# Nanobody mutations against a bacterial ribonuclease P protein

The ribonuclease P protein component from Bacillota is rich in lysine and arginine, whose flexible side chains carry a positive charge at the end of a hydrocarbon stem. A binder has to cover such a surface without stranding those charges away from water.

Target: MSKLITIKSNREFQNVYRKGKYAVSKSLTVYMLPNNLDFNRIGITASKNYGKSVKRNRIRRLIRESYRAIHENLKTGYDFVIVARKRNENDEPNFHKTYRELRYLFKTLDVLDRK

Starting nanobody: QLQLQESGPGLVKPSETLSLTCTVSGGSTSLEDYFWSWIRQPPGKGLEWIGHIFGGEFTAYNPSLKNRVTISVDTSKNQFSLKLSSVTAADTAVYYCARSWGRLDFGGSRGQGTLVTVSS

Here is the predicted structure of the unmutated complex.
């Protein structure tokens, strides 16, 4: 429903990556950095060795849709960079798996609101 | 009323596997919103986080325990378990299971603890 706001510049993206607090799971890493805004911004990438462009585009789409489902329940004022990492051939991503993994990472970072 | 109860052998021989079970009662066994954790307190020392399971799937373990830890859940019995392999006397401690909203929130709901002694 609400539109996602993306990190626009490479400098801002690299700032989150370099300075951000982070959490790691099996196939994703989330970096976060306070942004002093009244809203969150997002960057989505796949690591260099994740796979072919079709696979990278698919995982980026799954992450974007998972984030869209979660984002209204997140604390505001953060830039997030979400990185897909290389996975085993037997580990096919889907929306359900990606959503649960991303939700776990946001819980680990203590940015998911208690409702 | 949520209650957590540790169970398992109180004496374990060196080099063997310490195995404990936490039985959850008086509350939901929905594991999706909480961390289910194992914590220990060696004699004369502070609390040490061993690891957790979240959502019945996502595990994380204290790096200082050198991959000796396995935490698992049995939803049919409303239980979660700890296995700590290759124990030594340094693993003697009071072991607690806990539920918490935050990952390292040791002040959440916690069992009464069970002493496990590693001795020949």
């Amino acid at each position: 429903m609400s539109k996602l706001i993306t990190i626009k510049s490479n400098r801002e993206f690299q700032n989150v990556y370099r300075k951000g607090k982070y959490a790691v799971s099996k196939s994703l890493t989330v970096y976060m950095l306070p942004n002093n805004l009244d809203f969150n911004r997002i960057g989505i990438t796949a690591s260099k060795n994740y796979g072919k462009s079709v696979k990278r585009n698919r995982i980026r789409r799954l992450i974007r849709e998972s984030y869209r489902a979660i984002h209204e329940n997140l604390k505001t004022g953060y830039d997030f960079v979400i990185v897909a990492r290389k996975r085993n051939e037997n580990d096919e991503p889907n929306f359900h798996k990606t959503y649960r993994e991303l939700r776990y990472l946001f819980k680990t970072l203590d940015v998911l609101d208690r409702k | 009323q949520l209650q957590l109860q540790e169970s398992g052998p109180g004496l374990v021989k060196p080099s063997e596997t310490l195995s404990l079970t936490c039985t959850v009662s008086g509350g939901s066994t929905s594991l999706e919103d909480y961390f289910w954790s194992w914590i220990r307190q060696p004699p004369g020392k502070g609390l040490e986080w061993i690891g957790h399971i979240f959502g019945g799937e996502f595990t994380a373990y204290n790096p200082s325990l050198k991959n000796r830890v396995t935490i698992s859940v049995d939803t049919s019995k409303n239980q979660f378990s700890l296995k700590l392999s290759s124990v030594t006397a340094a693993d003697t401690a009071v072991y607690y299971c806990a539920r918490s909203w935050g990952r390292l929130d040791f002040g959440g709901s916690r069992g009464q603890g069970t002493l496990v002694t590693v001795s020949s």

All structures were modelled, and all binding effects were computed from them rather than measured. Each step mutated the running best, and its mutations were kept only if predicted affinity rose. Numbering is sequential along each chain.

## Step 1: G55L, E57Q, F58L

All three CDR2 residues had met target R100: G55 through a backbone hydrogen bond, E57 through a salt bridge, and F58 through packing that extended to target E101 and Y104. Predicted affinity fell sharply. No reliable pose emerged, perhaps because the hold on that arginine was disrupted.

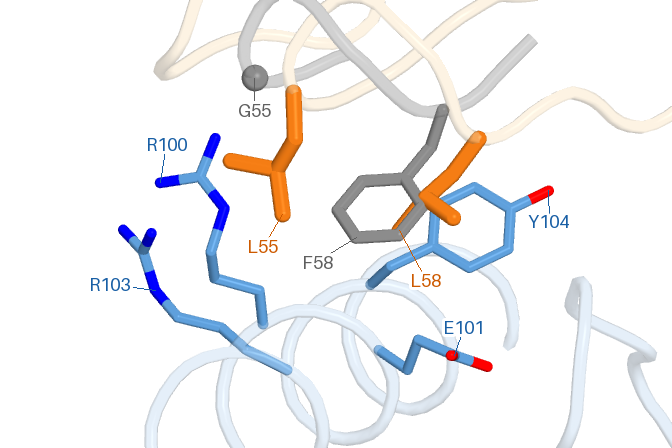
F58L and G55L near target R100, E101 and Y104, with old side chains gray, new ones orange and target residues blue. The close-ups each come from a single predicted structure, whose polar contacts are dashed; some don't hold up in repeat predictions, and the text doesn't count them.

## Step 2: F54L, F58Y

In CDR2, F54 had rested on target Y104 and K107, sharing the tyrosine with F58. Predicted affinity fell steeply, and the binding mode became uncertain. Leucine may have replaced a flat ring poorly, though the added hydroxyl could also have mattered.

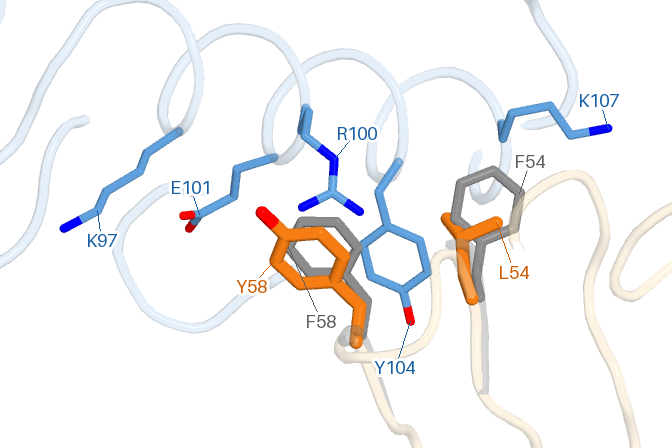
F54L and F58Y overlaid on the earlier pose, near target R100, Y104 and K107.

## Step 3: F35S, F54N, G55E

F35 in CDR1 and F54 had both lain against target K107, while G55 bonded to target R100. A large fall in predicted affinity followed, with no dependable pose. Small polar replacements probably removed the cover over the lysine's stem.

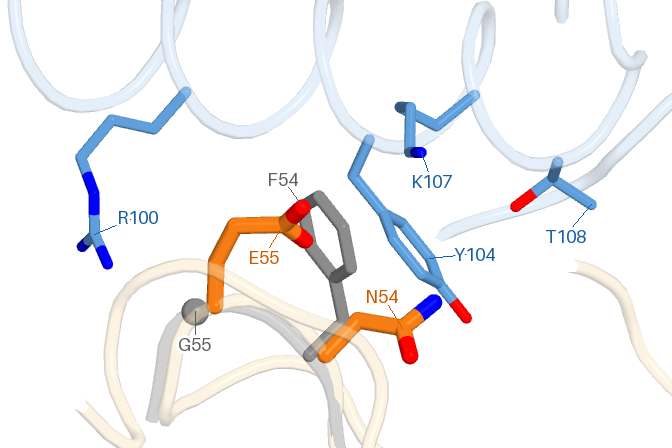
G55E and F54N on the earlier pose, beside target R100, Y104 and K107.

## Step 4: F35R, E57Y, T59V

F35 had contacted target K107, E57 had paired with target R100, and T59 in CDR2 had grazed target Y104. Predicted affinity fell heavily. The new contacts were uncertain, but adding a cation and removing an anion plausibly suited this basic patch badly.

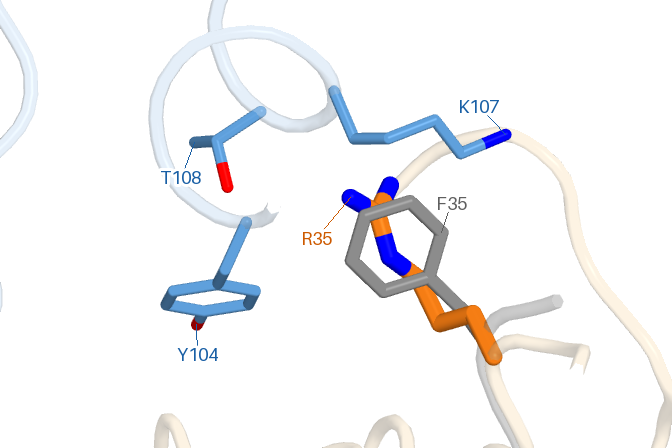
F35R on the earlier pose, near target Y104, K107 and T108.

## Step 5: Y34F, F54M

Y34 in CDR1 had only brushed target R114, whereas F54 packed against target Y104 and K107. Predicted affinity fell far below the running best, leaving no credible pose. Flexible methionine may have been a poor substitute for the ring, although Y34F was not tested separately.

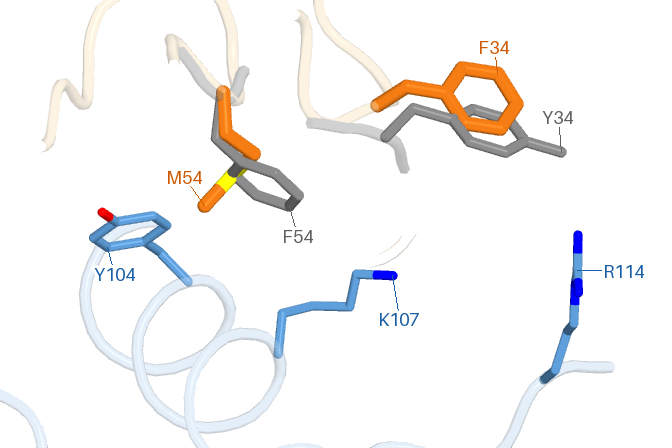
F54M and Y34F on the earlier pose, with target Y104, K107 and R114.

## Step 6: F54L, T59M, W101Q

F54 and, marginally, T59 had touched target Y104. W101 in CDR3 had made a backbone hydrogen bond to target K107 and leaned on target R114. The fall in predicted affinity was large and the pose unresolved, possibly because two aromatic surfaces disappeared together.

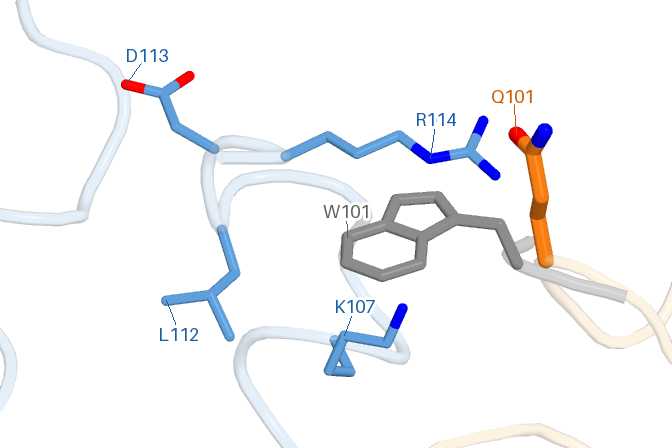
W101Q on the earlier pose, near target K107, D113 and R114.

## Step 7: F35S, F58H

F35 had covered target K107, and F58 had spanned target R100, E101 and Y104. Predicted affinity fell sharply. The nanobody could not be placed reliably, and both polar replacements likely weakened hydrophobic packing.

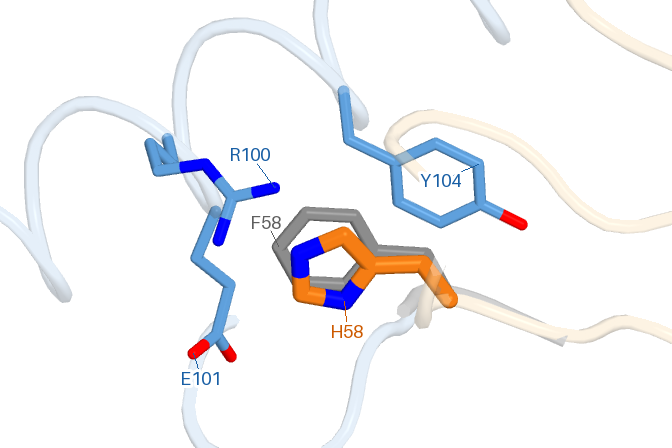
F58H on the earlier pose, against target R100, E101 and Y104.

## Step 8: E57Q

E57 had formed the salt bridge to target R100. With this mutation alone, predicted affinity fell steeply and no trustworthy pose remained. Glutamine has nearly the same shape but no charge, so the ion pair appeared important. Its loss could also account for steps 1 and 4.

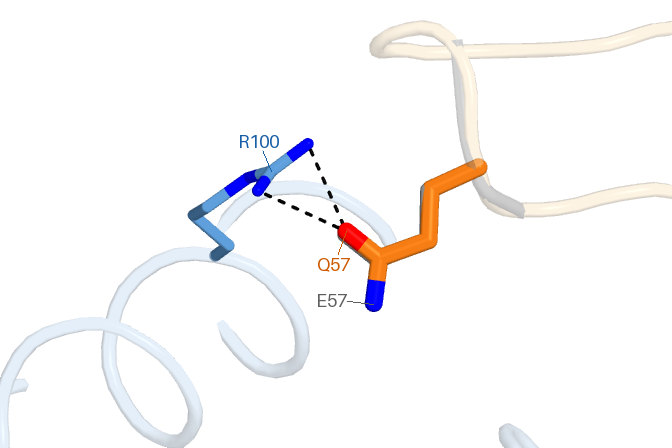
E57Q beside target R100.

## Step 9: L31A

L31 in CDR1 had no persistent contact with the target. Predicted affinity rose, and L31A entered the running best. Alanine made no lasting contact either, so the interface did not explain the gain.

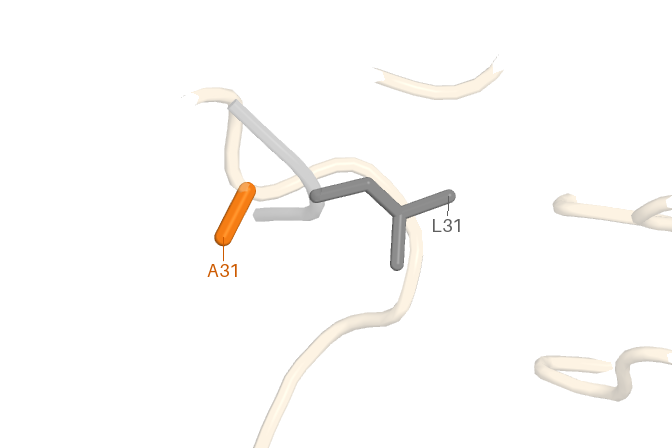
L31A, with no target residue close enough to draw.

## Step 10: H52Y, W101Q

H52 in CDR2 had hydrogen-bonded to target Y104, and W101 had engaged target K107 and R114. Predicted affinity fell. Y52 bonded to and packed against the tyrosine, and Q101 still touched the arginine. However, binder positions 101 and 33 both lost their backbone bonds to target K107, a likely source of the cost.

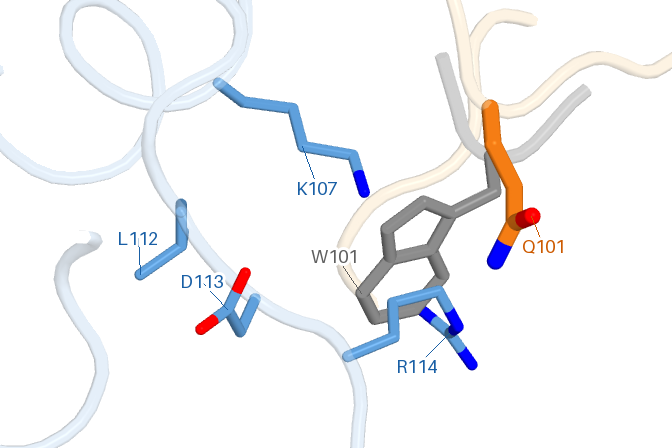
W101Q near target K107, D113 and R114.

## Step 11: D33N, F35W

D33 in CDR1 had made a salt bridge to target R103 and a backbone bond to target K107. In the running best, F35 lay on target Y104 and K107. Predicted affinity held roughly level, and neither mutation was kept.

N33 retained the backbone bond and exchanged its salt bridge for a hydrogen bond, while W35 additionally reached target T108. Binder H52 and G55 lost their hydrogen bonds, so broader packing may have offset weaker polar contacts.

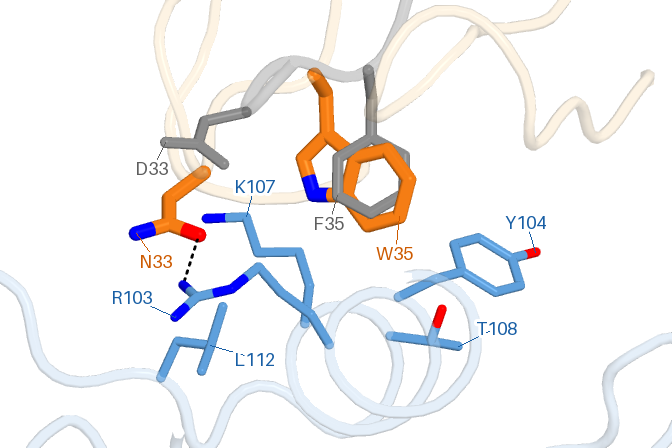
F35W and D33N among target R103, Y104, K107 and T108.

## Step 12: F58D

The F58 ring had lain across target R100, E101 and Y104. Predicted affinity fell greatly, without a convincing pose. Aspartate probably sacrificed that packing and may have repelled target E101.

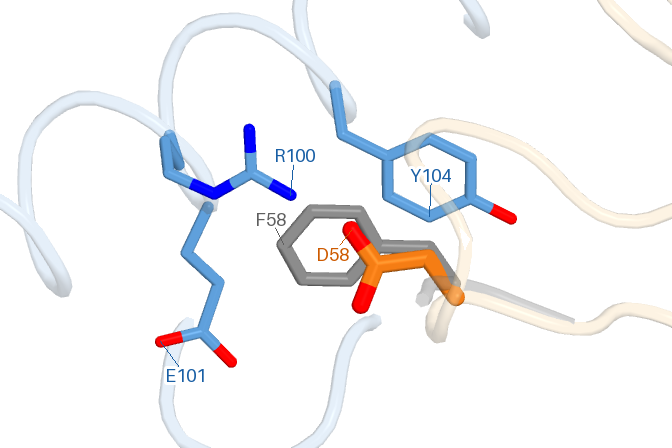
F58D on the earlier pose, near target R100, E101 and Y104.

## Step 13: H52V, T59I, W101D

H52 had bonded to target Y104, T59 had skimmed it, and W101 had met target K107 and R114. There was a steep fall in predicted affinity. The pose was uncertain, but valine's inability to form a side-chain hydrogen bond and the loss of tryptophan's bulk may both have contributed.

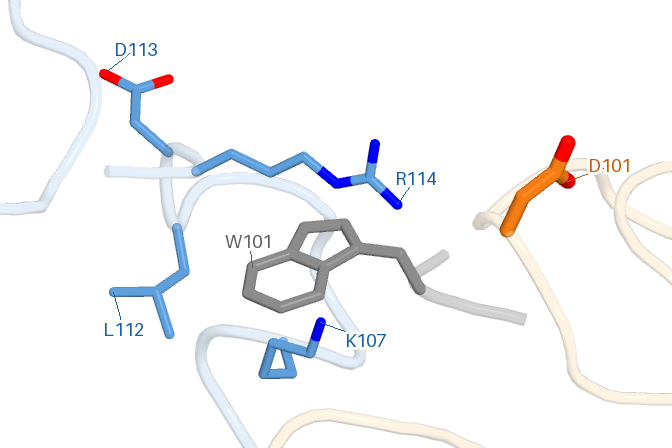
W101D on the earlier pose, with target K107, D113 and R114.

## Step 14: W101R, G102R

W101 had contacted target K107 and R114, while its CDR3 neighbour G102 had no stable partner. Predicted affinity rose, and both mutations joined L31A in the running best.

R102 formed a salt bridge with target D110. R101 kept the backbone bond to target K107 but gave up packing on target R114, and binder D33 lost its backbone bond. The new ion pair plausibly outweighed these losses, though neither mutation was tested alone.

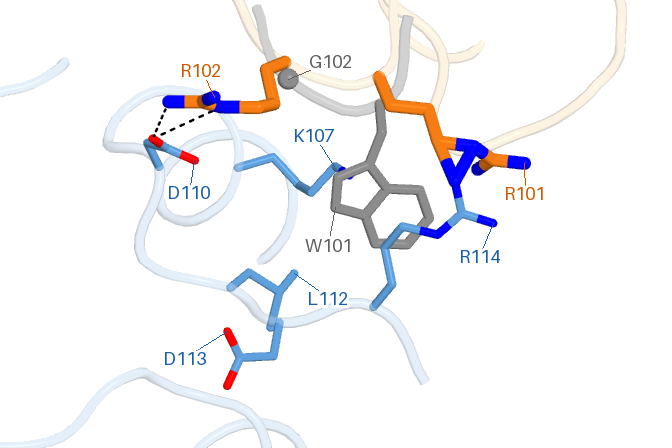
W101R and G102R near target K107, D110 and R114.

## Step 15: D33N, F58T, R101K

D33 had paired with target R103, F58 had covered target R100, E101 and Y104, and R101 had bonded to target K107. Predicted affinity fell sharply, with no settled pose. By analogy with step 12, losing the ring at 58 was the leading suspect.

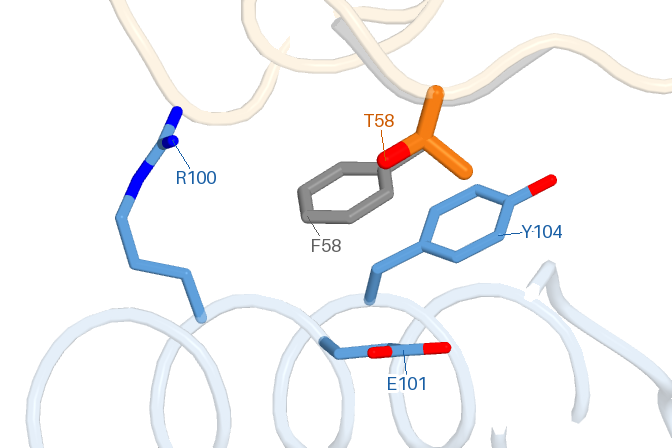
F58T on the earlier pose, beside target R100, E101 and Y104.

## Step 16: F58Y, R101K

F58 had packed along the target helix, and R101 had made its backbone bond to target K107. Predicted affinity fell. Both interactions survived, Y58 added a hydrogen bond to the backbone of target E101, and binder E57 gained a salt bridge to target K26. These contacts left the decline unexplained.

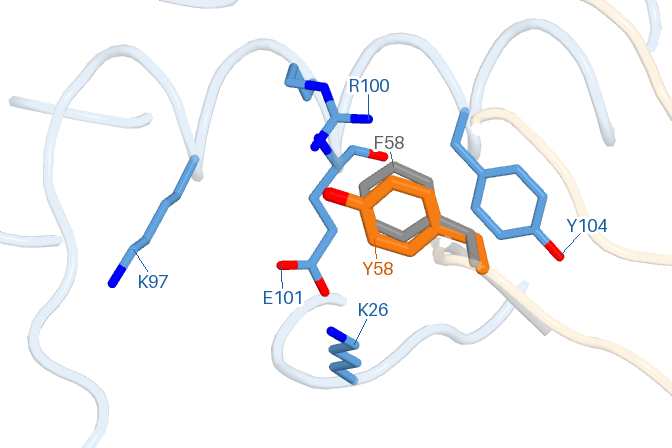
F58Y with target K26, R100, E101 and Y104.

## Step 17: S30T, G55L, R101W

S30 in CDR1 had lacked a regular partner, while G55 and R101 made backbone bonds to target R100 and K107, respectively. Predicted affinity rose, making this variant the running best.

Both bonds persisted, and T30 stayed unengaged. L55 added packing on target R100, and the restored W101 lay against target K107, D113 and R114. Binder D33 regained its backbone bond, and binder R102 packed against target D110, though close to the like charge of target K75. Binder H52 lost packing on target Y104. Better coverage of the long basic side chains probably helped, but no mutation could be credited alone.

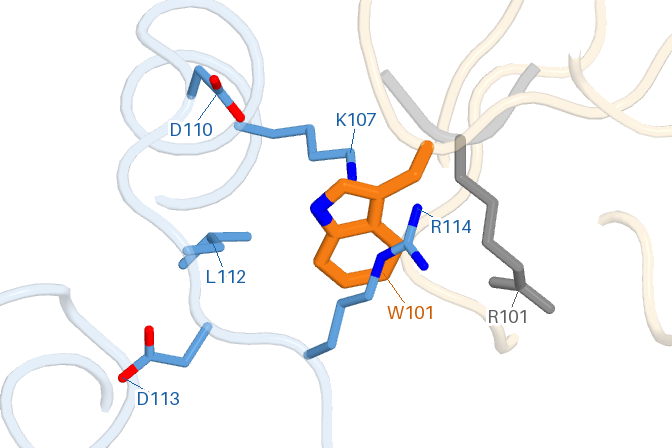
R101W among target K107, D110, D113 and R114.

## Step 18: L55N, W101K, L104F

L55 had held target R100, W101 had covered target K107, D113 and R114, and binder L104 in CDR3 had no consistent contact. Predicted affinity fell.

N55 and F104 made no lasting contacts, K101 merely grazed target K107 and K115, and binder D33 lost its backbone bond. New packing by binder E57 on target R100 and by binder R103 on target T108 apparently failed to compensate.

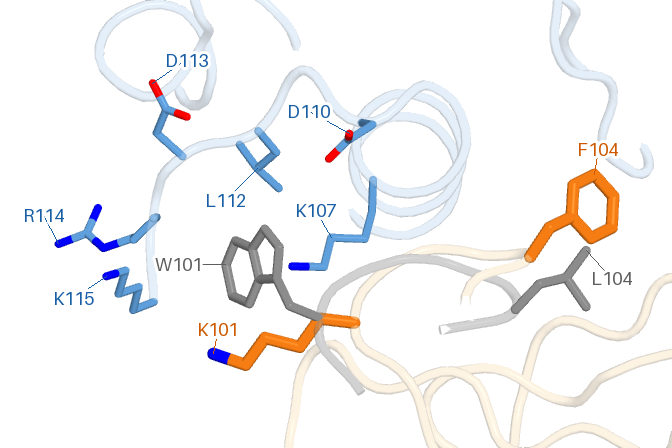
W101K and L104F near target K107, D110, R114 and K115.

## The design carrying S30T, L31A, G55L and G102R

The best design overall came from step 17. Its predicted affinity was far above that of the start, and its interface was modelled with moderate confidence.

Final nanobody: QLQLQESGPGLVKPSETLSLTCTVSGGSTTAEDYFWSWIRQPPGKGLEWIGHIFLGEFTAYNPSLKNRVTISVDTSKNQFSLKLSSVTAADTAVYYCARSWRRLDFGGSRGQGTLVTVSS

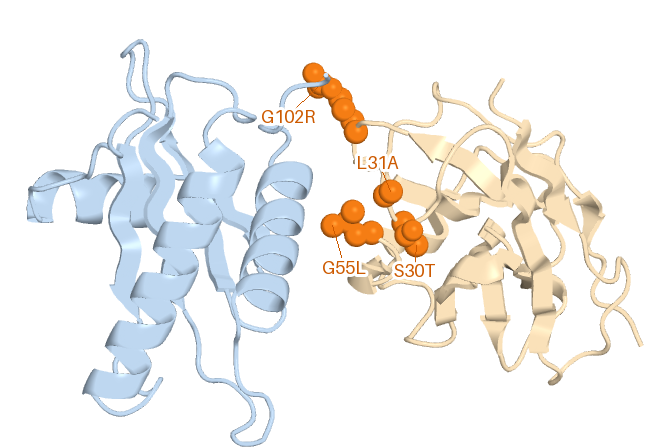
The final complex, with the target pale blue, the binder pale orange and side chains that differ from the start as orange spheres.

The predictions favored hydrophobic cover over the target's long side chains, combined with well-placed opposite charges. The clearest requirements, each supported by a single mutation, were binder E57 opposite target R100 and binder F58 across target R100, E101 and Y104. Combined mutations also pointed to aromatic rings at binder positions 35 and 54, around target Y104 and K107, and to hydrogen-bonding side chains at 33 and 52.

The best combination placed leucine at binder position 55, tryptophan at 101 and arginine at 102, facing target D110. Alanine at 31 helped for reasons the contacts did not show. The predictions argued against neutralizing E57, exchanging interface rings for small or polar residues, or assuming that extra polar contacts would bring a gain.